# Minibinder designs against an antibiotic biosynthesis monooxygenase

Target, an antibiotic biosynthesis monooxygenase from Pseudomonadota (possibly one domain of it): MYAVIFRARIANLDEEYVRLAAQLRQLAFEKYGCLDFIALSEGEQELAISYWPDEDAIVAWKADPLHRHAQQQGRKLWYQDYQVQVVKVTRQYPALQ

Starting minibinder, 63 residues: SLVEQIRWFYRNVAKDITKMSEDEFVDAMLAAVEREAARSGGKGSERQALYRVLAQYAIPPAS

Co-folded model of the target and the binder:
Amino acid sequence: MYAVIFRARIANLDEEYVRLAAQLRQLAFEKYGCLDFIALSEGEQELAISYWPDEDAIVAWKADPLHRHAQQQGRKLWYQDYQVQVVKVTRQYPALQ
Amino acid sequence: SLVEQIRWFYRNVAKDITKMSEDEFVDAMLAAVEREAARSGGKGSERQALYRVLAQYAIPPAS
């Protein structure tokens, strides 16, 4: 299992950001096999962690035309800067019950 | 309007994440927009405050 860690500083968000967030959430889960997705923001900081069965799923997700468009908008409009890290989950403990 | 955008966002995104009703969510987001606008000193648009508040529930579309 793999995780994708996204960290960004927000510059300027717009209506397209909100609309694409809805569309891309559905697409990640339904088409590309996203297992879980957690996002938090505070002030100018935005953090998201997504979980994937393998790297091939992540590669396919990053190549999606709508997702590529969103990446372009993020670089041009939404973020001052951002980082993406792909990590392998080597150990996992049970969720709280 | 802000309310229309918040209702759209609830129906398409937030209802699967929060236990709030639609009306509770609207009230909470409007209160959060006021706090965000106050924090920024009233600079920028009310729309920017809304988008930053909604980002707390969004999956970043560029991620």

The site included both a helical face and strands of the target. At the start, helix 1 of the binder lay against target V18, R19, A22 and R25, while helix 3 followed the stretch from target I10 to V18. The binder's C-terminal loop reached target strand residues F6, F37, E46 and A48, along with Y17 and W78.

Every verdict on binding here came from scoring the interface of a predicted structure, so neither structures nor outcomes were measured.

## 1. Q5F+N12A+I59M

Q5F+N12A+I59M made the starting design more likely to bind, by the model. Binder Q5 had only grazed target E15, whereas F5 rested against E15 and V18. In the binder's loop, M59 kept the isoleucine's contacts with target R25 and F37, added L24, A28 and W61, and formed a backbone-to-backbone hydrogen bond with A21. Binder A12 made no lasting contact.

Greater nonpolar burial was a plausible cause, though this design alone could not divide the credit. It became the current lead, with all three changes carried forward.

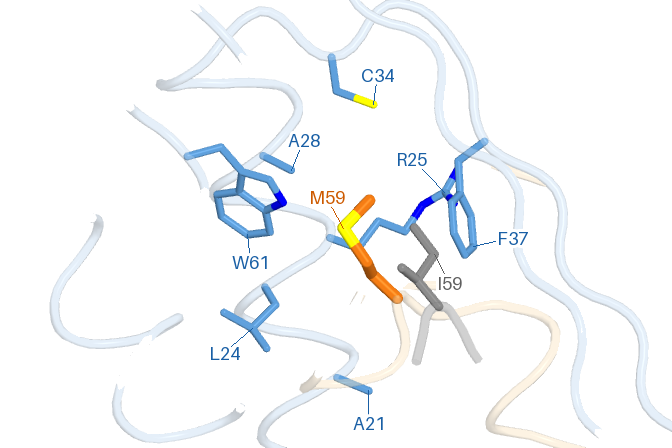
I59M among target A21, L24, R25, A28, F37 and W61, with the old side chain gray, the new one orange and target residues blue. In every panel, a dashed line is a polar contact in that particular model; some don't hold up in repeat predictions, and the text doesn't count them.

## 2. W8E

W8E was predicted to be harmful and was dropped. The tryptophan in binder helix 1 had leaned on target R19, while glutamate found no stable partner. Although an acid can pair with arginine, the broad ring apparently served better here.

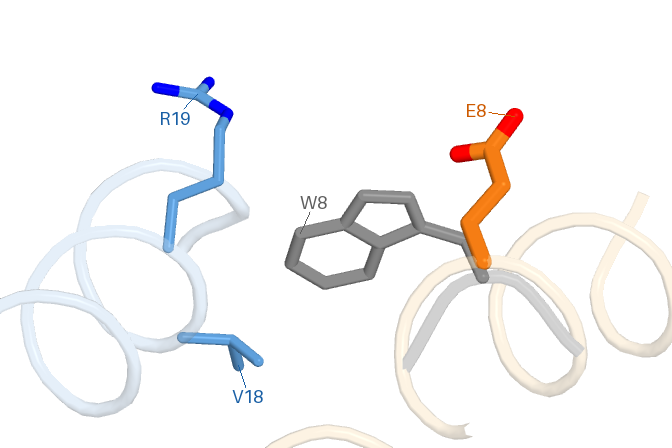
W8E beside target V18 and R19.

## 3. A58S

A58S was inferior to the current lead by the score. Either residue at this binder loop position touched target A21, but with serine, binder L54 lost target V18 and binder M59 lost target L24. A hydroxyl may have sat poorly against this nonpolar patch and shifted its neighbors. Alanine stayed.

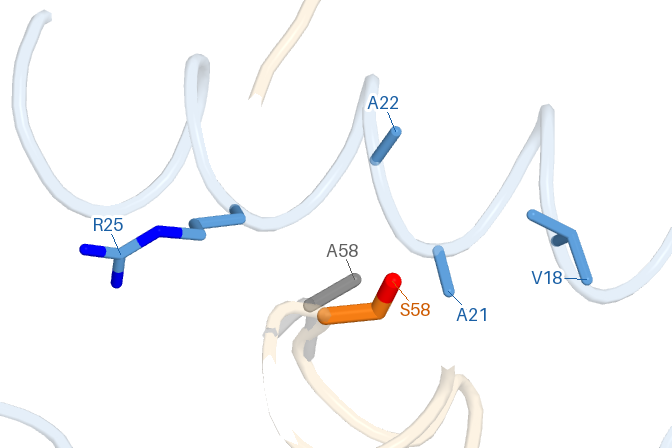
A58S with target V18, A21, A22 and R25.

## 4. V13L+I17R+L54F

With V13L+I17R+L54F, the design was less likely to bind, by the model. Binder L13 added target R25 to its contact with A22, binder R17 left target R25 for F37, and binder F54 spread from target V18 onto Y17 and A21.

Meanwhile, target A21 lost its contact with binder A58 and its hydrogen bond with binder M59. The bulkier side chains may have crowded the loop, but no single change could be blamed. None was kept.

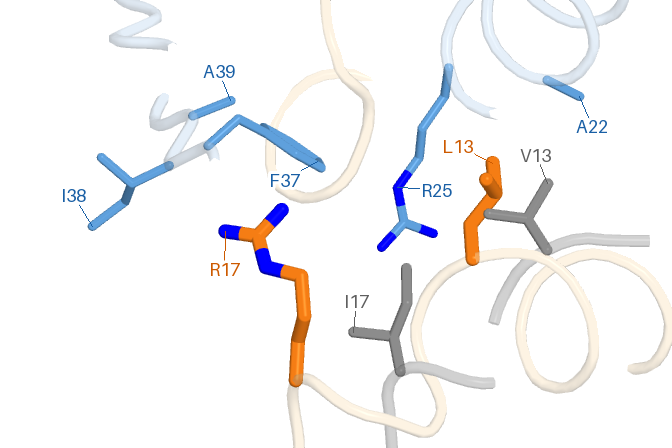
V13L and I17R near target A22, R25 and F37.

## 5. I17L+P60L+S63N

The score placed I17L+P60L+S63N as inferior, and the current lead stood. Binder L17 still met target R25, and binder N63 gained a backbone hydrogen bond to target K62. Binder L60 retained target F6, E46 and A48 but lacked the proline's contact with F37. Elsewhere, binder L54 and A62 lost target V18 and Y79, respectively. Proline restricts the backbone, so a looser loop was one possible explanation.

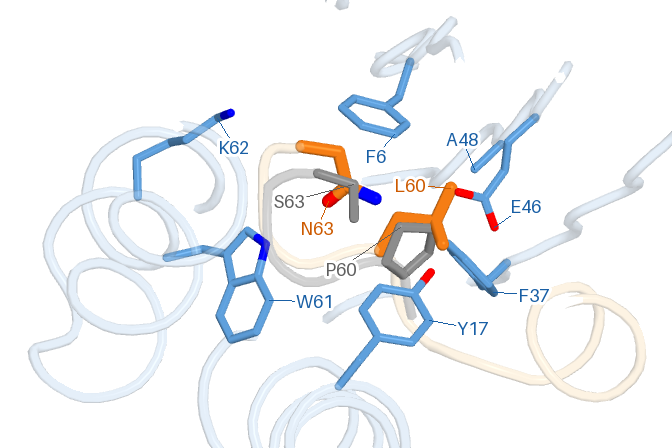
P60L and S63N with target F6, F37, E46, A48 and K62.

## 6. F9I

The prediction for F9I was harmful, so phenylalanine remained. Both side chains touched target V18. With isoleucine, binder helix 1 picked up contacts with target R19, A22 and Q26, while binder L54 came away from V18. The smaller, branched residue may have let the helices settle differently, and the added contacts did not compensate.

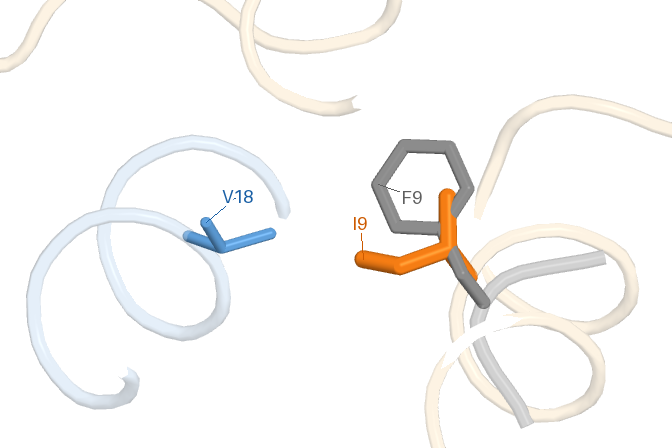
F9I against target V18.

## 7. F5Q

F5Q, a return to the starting residue, left the design less likely to bind, by the model. The ring had covered target E15 and V18, whereas glutamine only brushed E15, and binder M59 also lost target L24. This single reversal showed that binder F5 contributed in its own right, probably by burying nonpolar surface. It was retained.

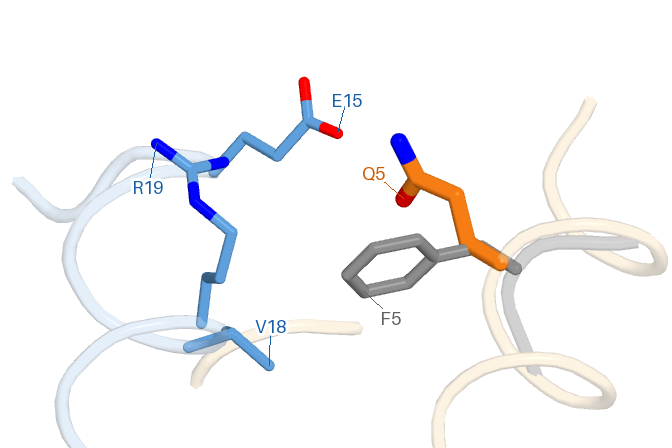
F5Q facing target E15, V18 and R19.

## 8. F5Y+R52K+L54G

F5Y+R52K+L54G was far inferior by the score and was discarded. In the current lead, binder F5 and L54 both touched target V18, and binder R52 lay along target I10 and L13. The altered binder could not be placed reliably, leaving its contacts unknown. Glycine removes a side chain and tends to destabilize helices, but its effect could not be separated from the other changes.

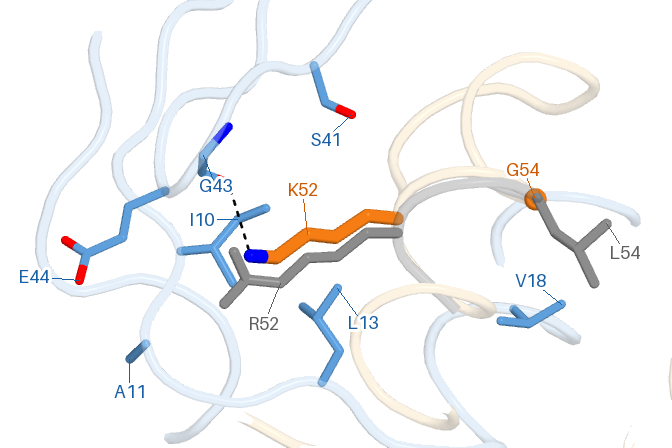
R52K and L54G with target I10, L13, V18 and G43.

## 9. Q48I

Q48I was predicted to be very harmful. The glutamine in binder helix 3 had hydrogen-bonded to target N12 and the backbone of target L13. With isoleucine, the model found no dependable arrangement of the complex. A hydrocarbon side chain cannot make those bonds, which suggested that they helped to locate the helix. Glutamine was kept.

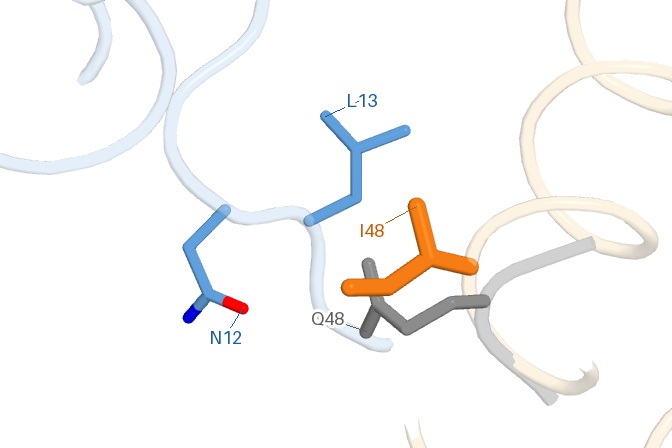
Q48I next to target N12 and L13.

## 10. I17L

On its own, I17L was predicted to be harmless, scoring about level with the current lead, which stayed in place. Leucine lay against target R25 as isoleucine had, and binder M59 lost target L24 at no evident cost. The setback in design 5 therefore probably involved P60L, S63N or both.

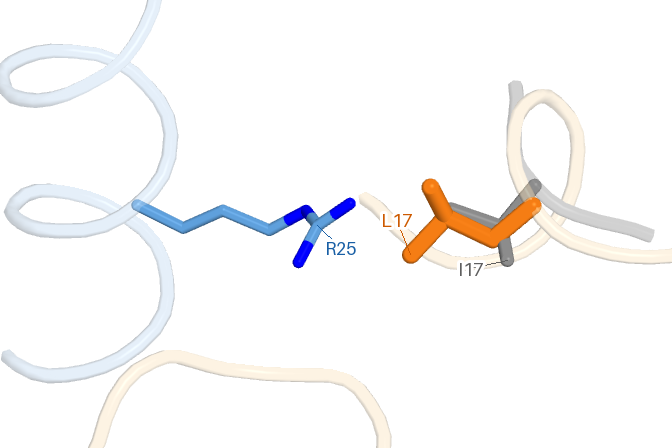
I17L alongside target R25.

## 11. Y51R

By the model, Y51R made the design far less likely to bind, and it was rejected. The tyrosine in binder helix 3 had spanned target L13, D14, E15 and V18. The arginine design had no trustworthy placement. Despite the acidic residues nearby, this patch seemed to need a flat ring more than a positive charge.

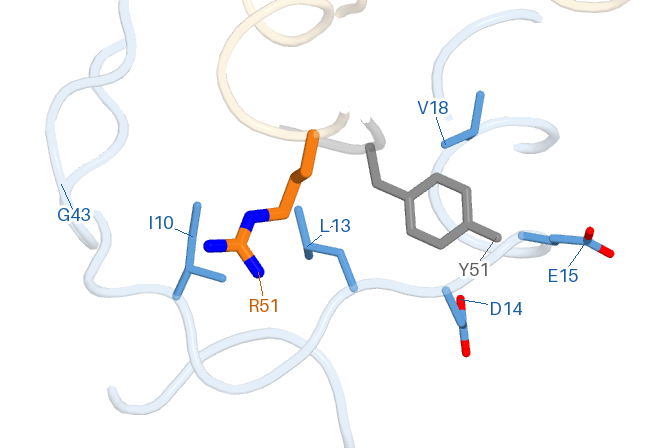
Y51R among target L13, D14, E15 and V18.

## 12. Y57A

Y57A proved far inferior by the score and was not kept. Binder Y57 had made only glancing contact with target R25, yet the alanine design could not be positioned with confidence. Direct contacts did not explain so large a loss. The ring may have supported the binder's own fold where helix 3 met the loop.

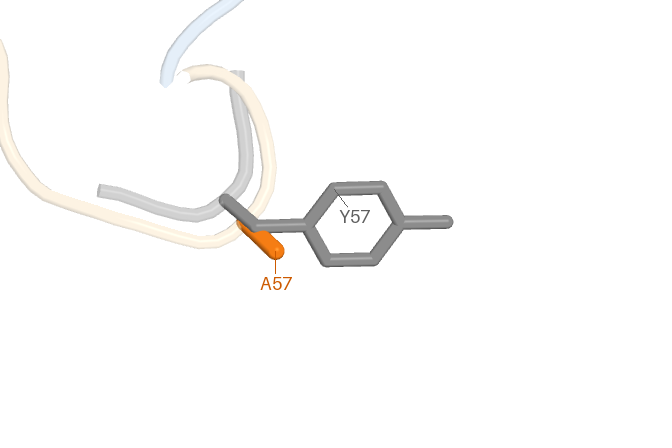
Y57A, with no target residue near enough to draw.

## 13. W8Y+P60V+S63V

Together, W8Y+P60V+S63V were predicted to be harmful, and all were dropped. Previously, binder W8 had touched target R19, binder P60 had nestled among target F6, F37, E46 and A48, and binder S63 had met target F6. The new complex was too uncertain to read. The result agreed with earlier losses on replacing binder W8 or P60, without isolating either.

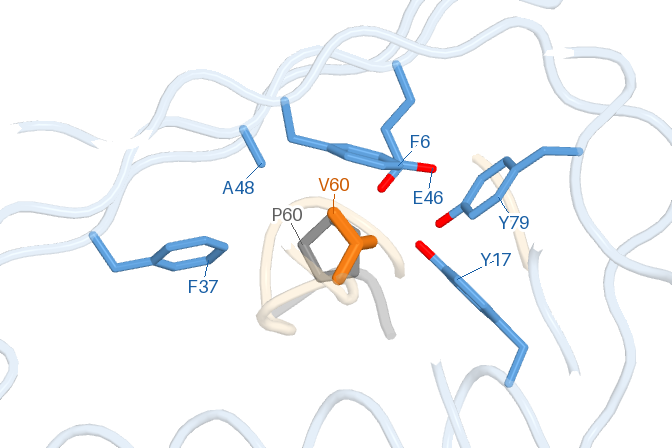
P60V with target F6, F37, E46 and A48.

## 14. Q56L

Q56L made the design far more likely to bind, by the model. The glutamine in binder helix 3 had touched target A39 and L40 and hydrogen-bonded to S41. Leucine gave up that bond, kept the other contacts and reached target E46, which binder P60 released. Binder Y57 also gained a backbone hydrogen bond to target R25, and binder P61 met target L24.

A nonpolar side chain probably suited this strand surface better, since it costs less to remove from water than an amide. This design became the current lead.

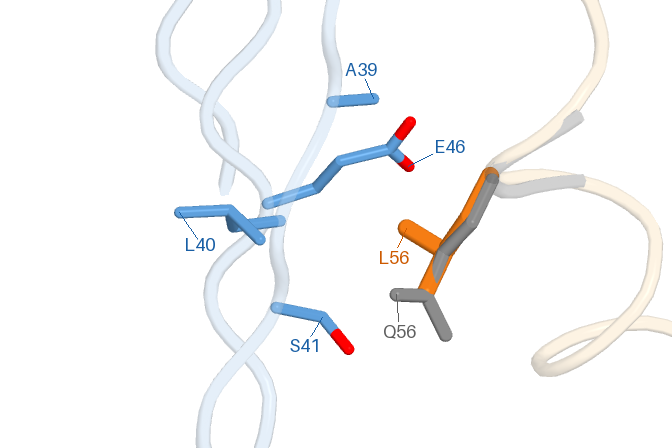
Q56L against target A39, L40, S41 and E46.

## 15. R47E

R47E was superior by the score and joined the current lead. Neither residue at this position in binder helix 3 held a contact with the target, although neighboring binder Q48 now rested against target N12. The contacts offered little explanation, and an indirect effect through charge or helix positioning was only a possibility.

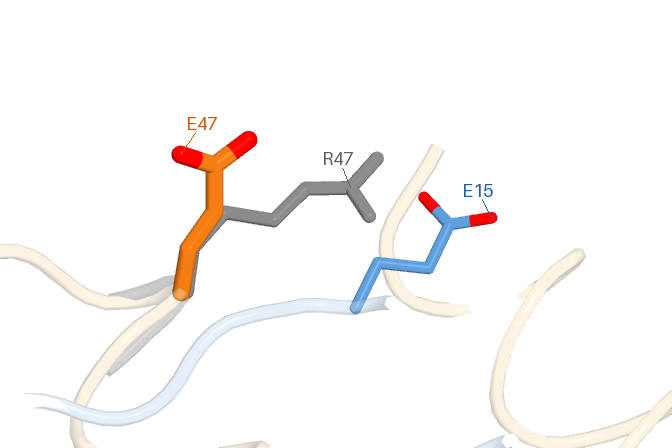
R47E in the vicinity of target E15.

## 16. F25W

F25W was predicted to be helpful and was carried forward. Neither ring in binder helix 2 made lasting contact with the target, so the interface did not account for the gain. The larger ring may have filled out the binder's own structure better.

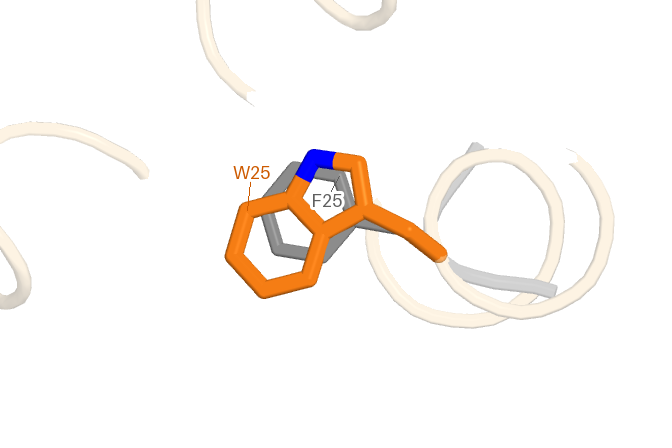
F25W, with no target residue within drawing range.

## 17. F5Y

F5Y alone gave a design inferior to the current lead by the score. Binder F5 by now touched target E15, V18 and R19. Tyrosine kept E15 and V18 but lost R19, while binder R52 gained target E44. Taken with the glutamine result, this suggested that added polarity was unwelcome at binder position 5. Phenylalanine stayed.

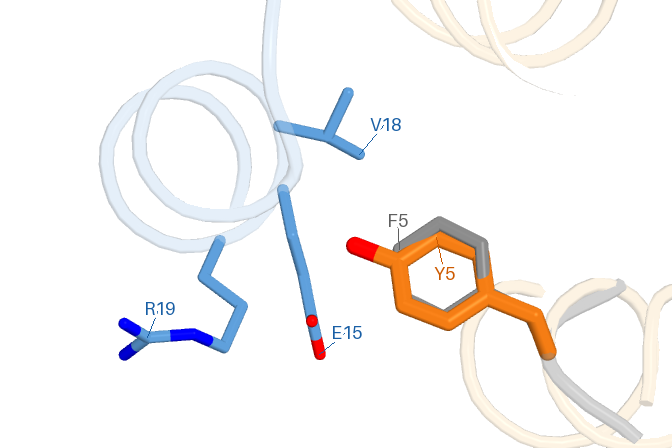
F5Y beside target E15, V18 and R19.

## 18. M59W

With M59W, the design was less likely to bind, by the model, and methionine was retained. Tryptophan preserved the methionine's contacts and also reached target C34, S50 and W52. However, binder Y57 lost its hydrogen bond to target R25, binder P61 lost target L20, and the backbone of binder S63 switched from target K62 to H67. The rigid ring may have filled the pocket at the expense of the surrounding loop's fit.

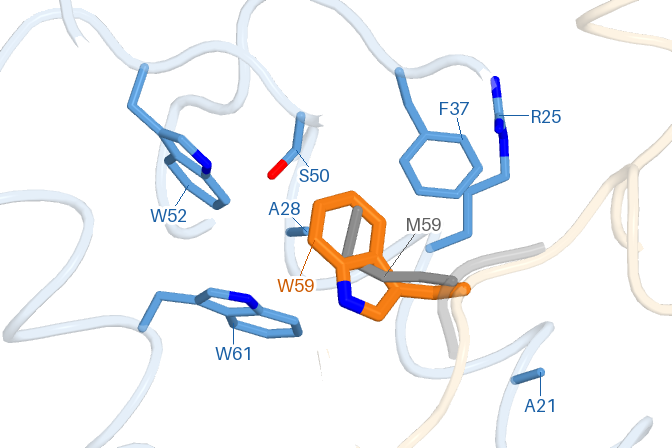
M59W among target A21, R25, A28, F37, S50, W52 and W61.

## The best design

Design 16 was the best overall, carrying Q5F+N12A+F25W+R47E+Q56L+I59M. It was far superior to the start by the score, and its interface was predicted with confidence.

Final sequence: SLVEFIRWFYRAVAKDITKMSEDEWVDAMLAAVEREAARSGGKGSEEQALYRVLALYAMPPAS

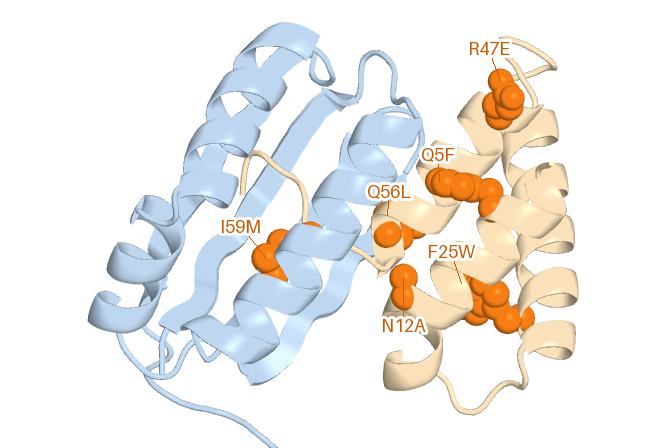
The whole final complex, with the target pale blue, the binder pale orange and side chains that differ from the start as orange spheres.

## What the target wanted from a binder

Along the target helix bearing E15, V18 and R19, the predictions favored aromatic binder residues: F5, W8, F9 and Y51. Phenylalanine outperformed both glutamine and tyrosine at position 5, and replacing W8 or Y51 with a seemingly complementary charge was unfavorable. Binder position 17 accepted isoleucine or leucine against target R25.

In binder helix 3, the preferred chemistry depended on the surface opposite. The predictions strongly favored hydrogen-bonding Q48 beside target N12 and L13, but nonpolar L56 against target A39 and L40.

In the binder's loop, they favored small A58 next to target A21 and flexible M59 in the pocket lined by target L24, A28, F37 and W61. Methionine beat tryptophan directly, while its advantage over isoleucine, like the preference for binder P60, rested only on combined changes. Binder W25, E47 and Y57 were also favored despite little or no side-chain contact with the target.

The predictions argued against stripping out these aromatic rings, adding hydroxyls at binder positions 5 and 58, and enlarging a side chain merely to touch more of the target.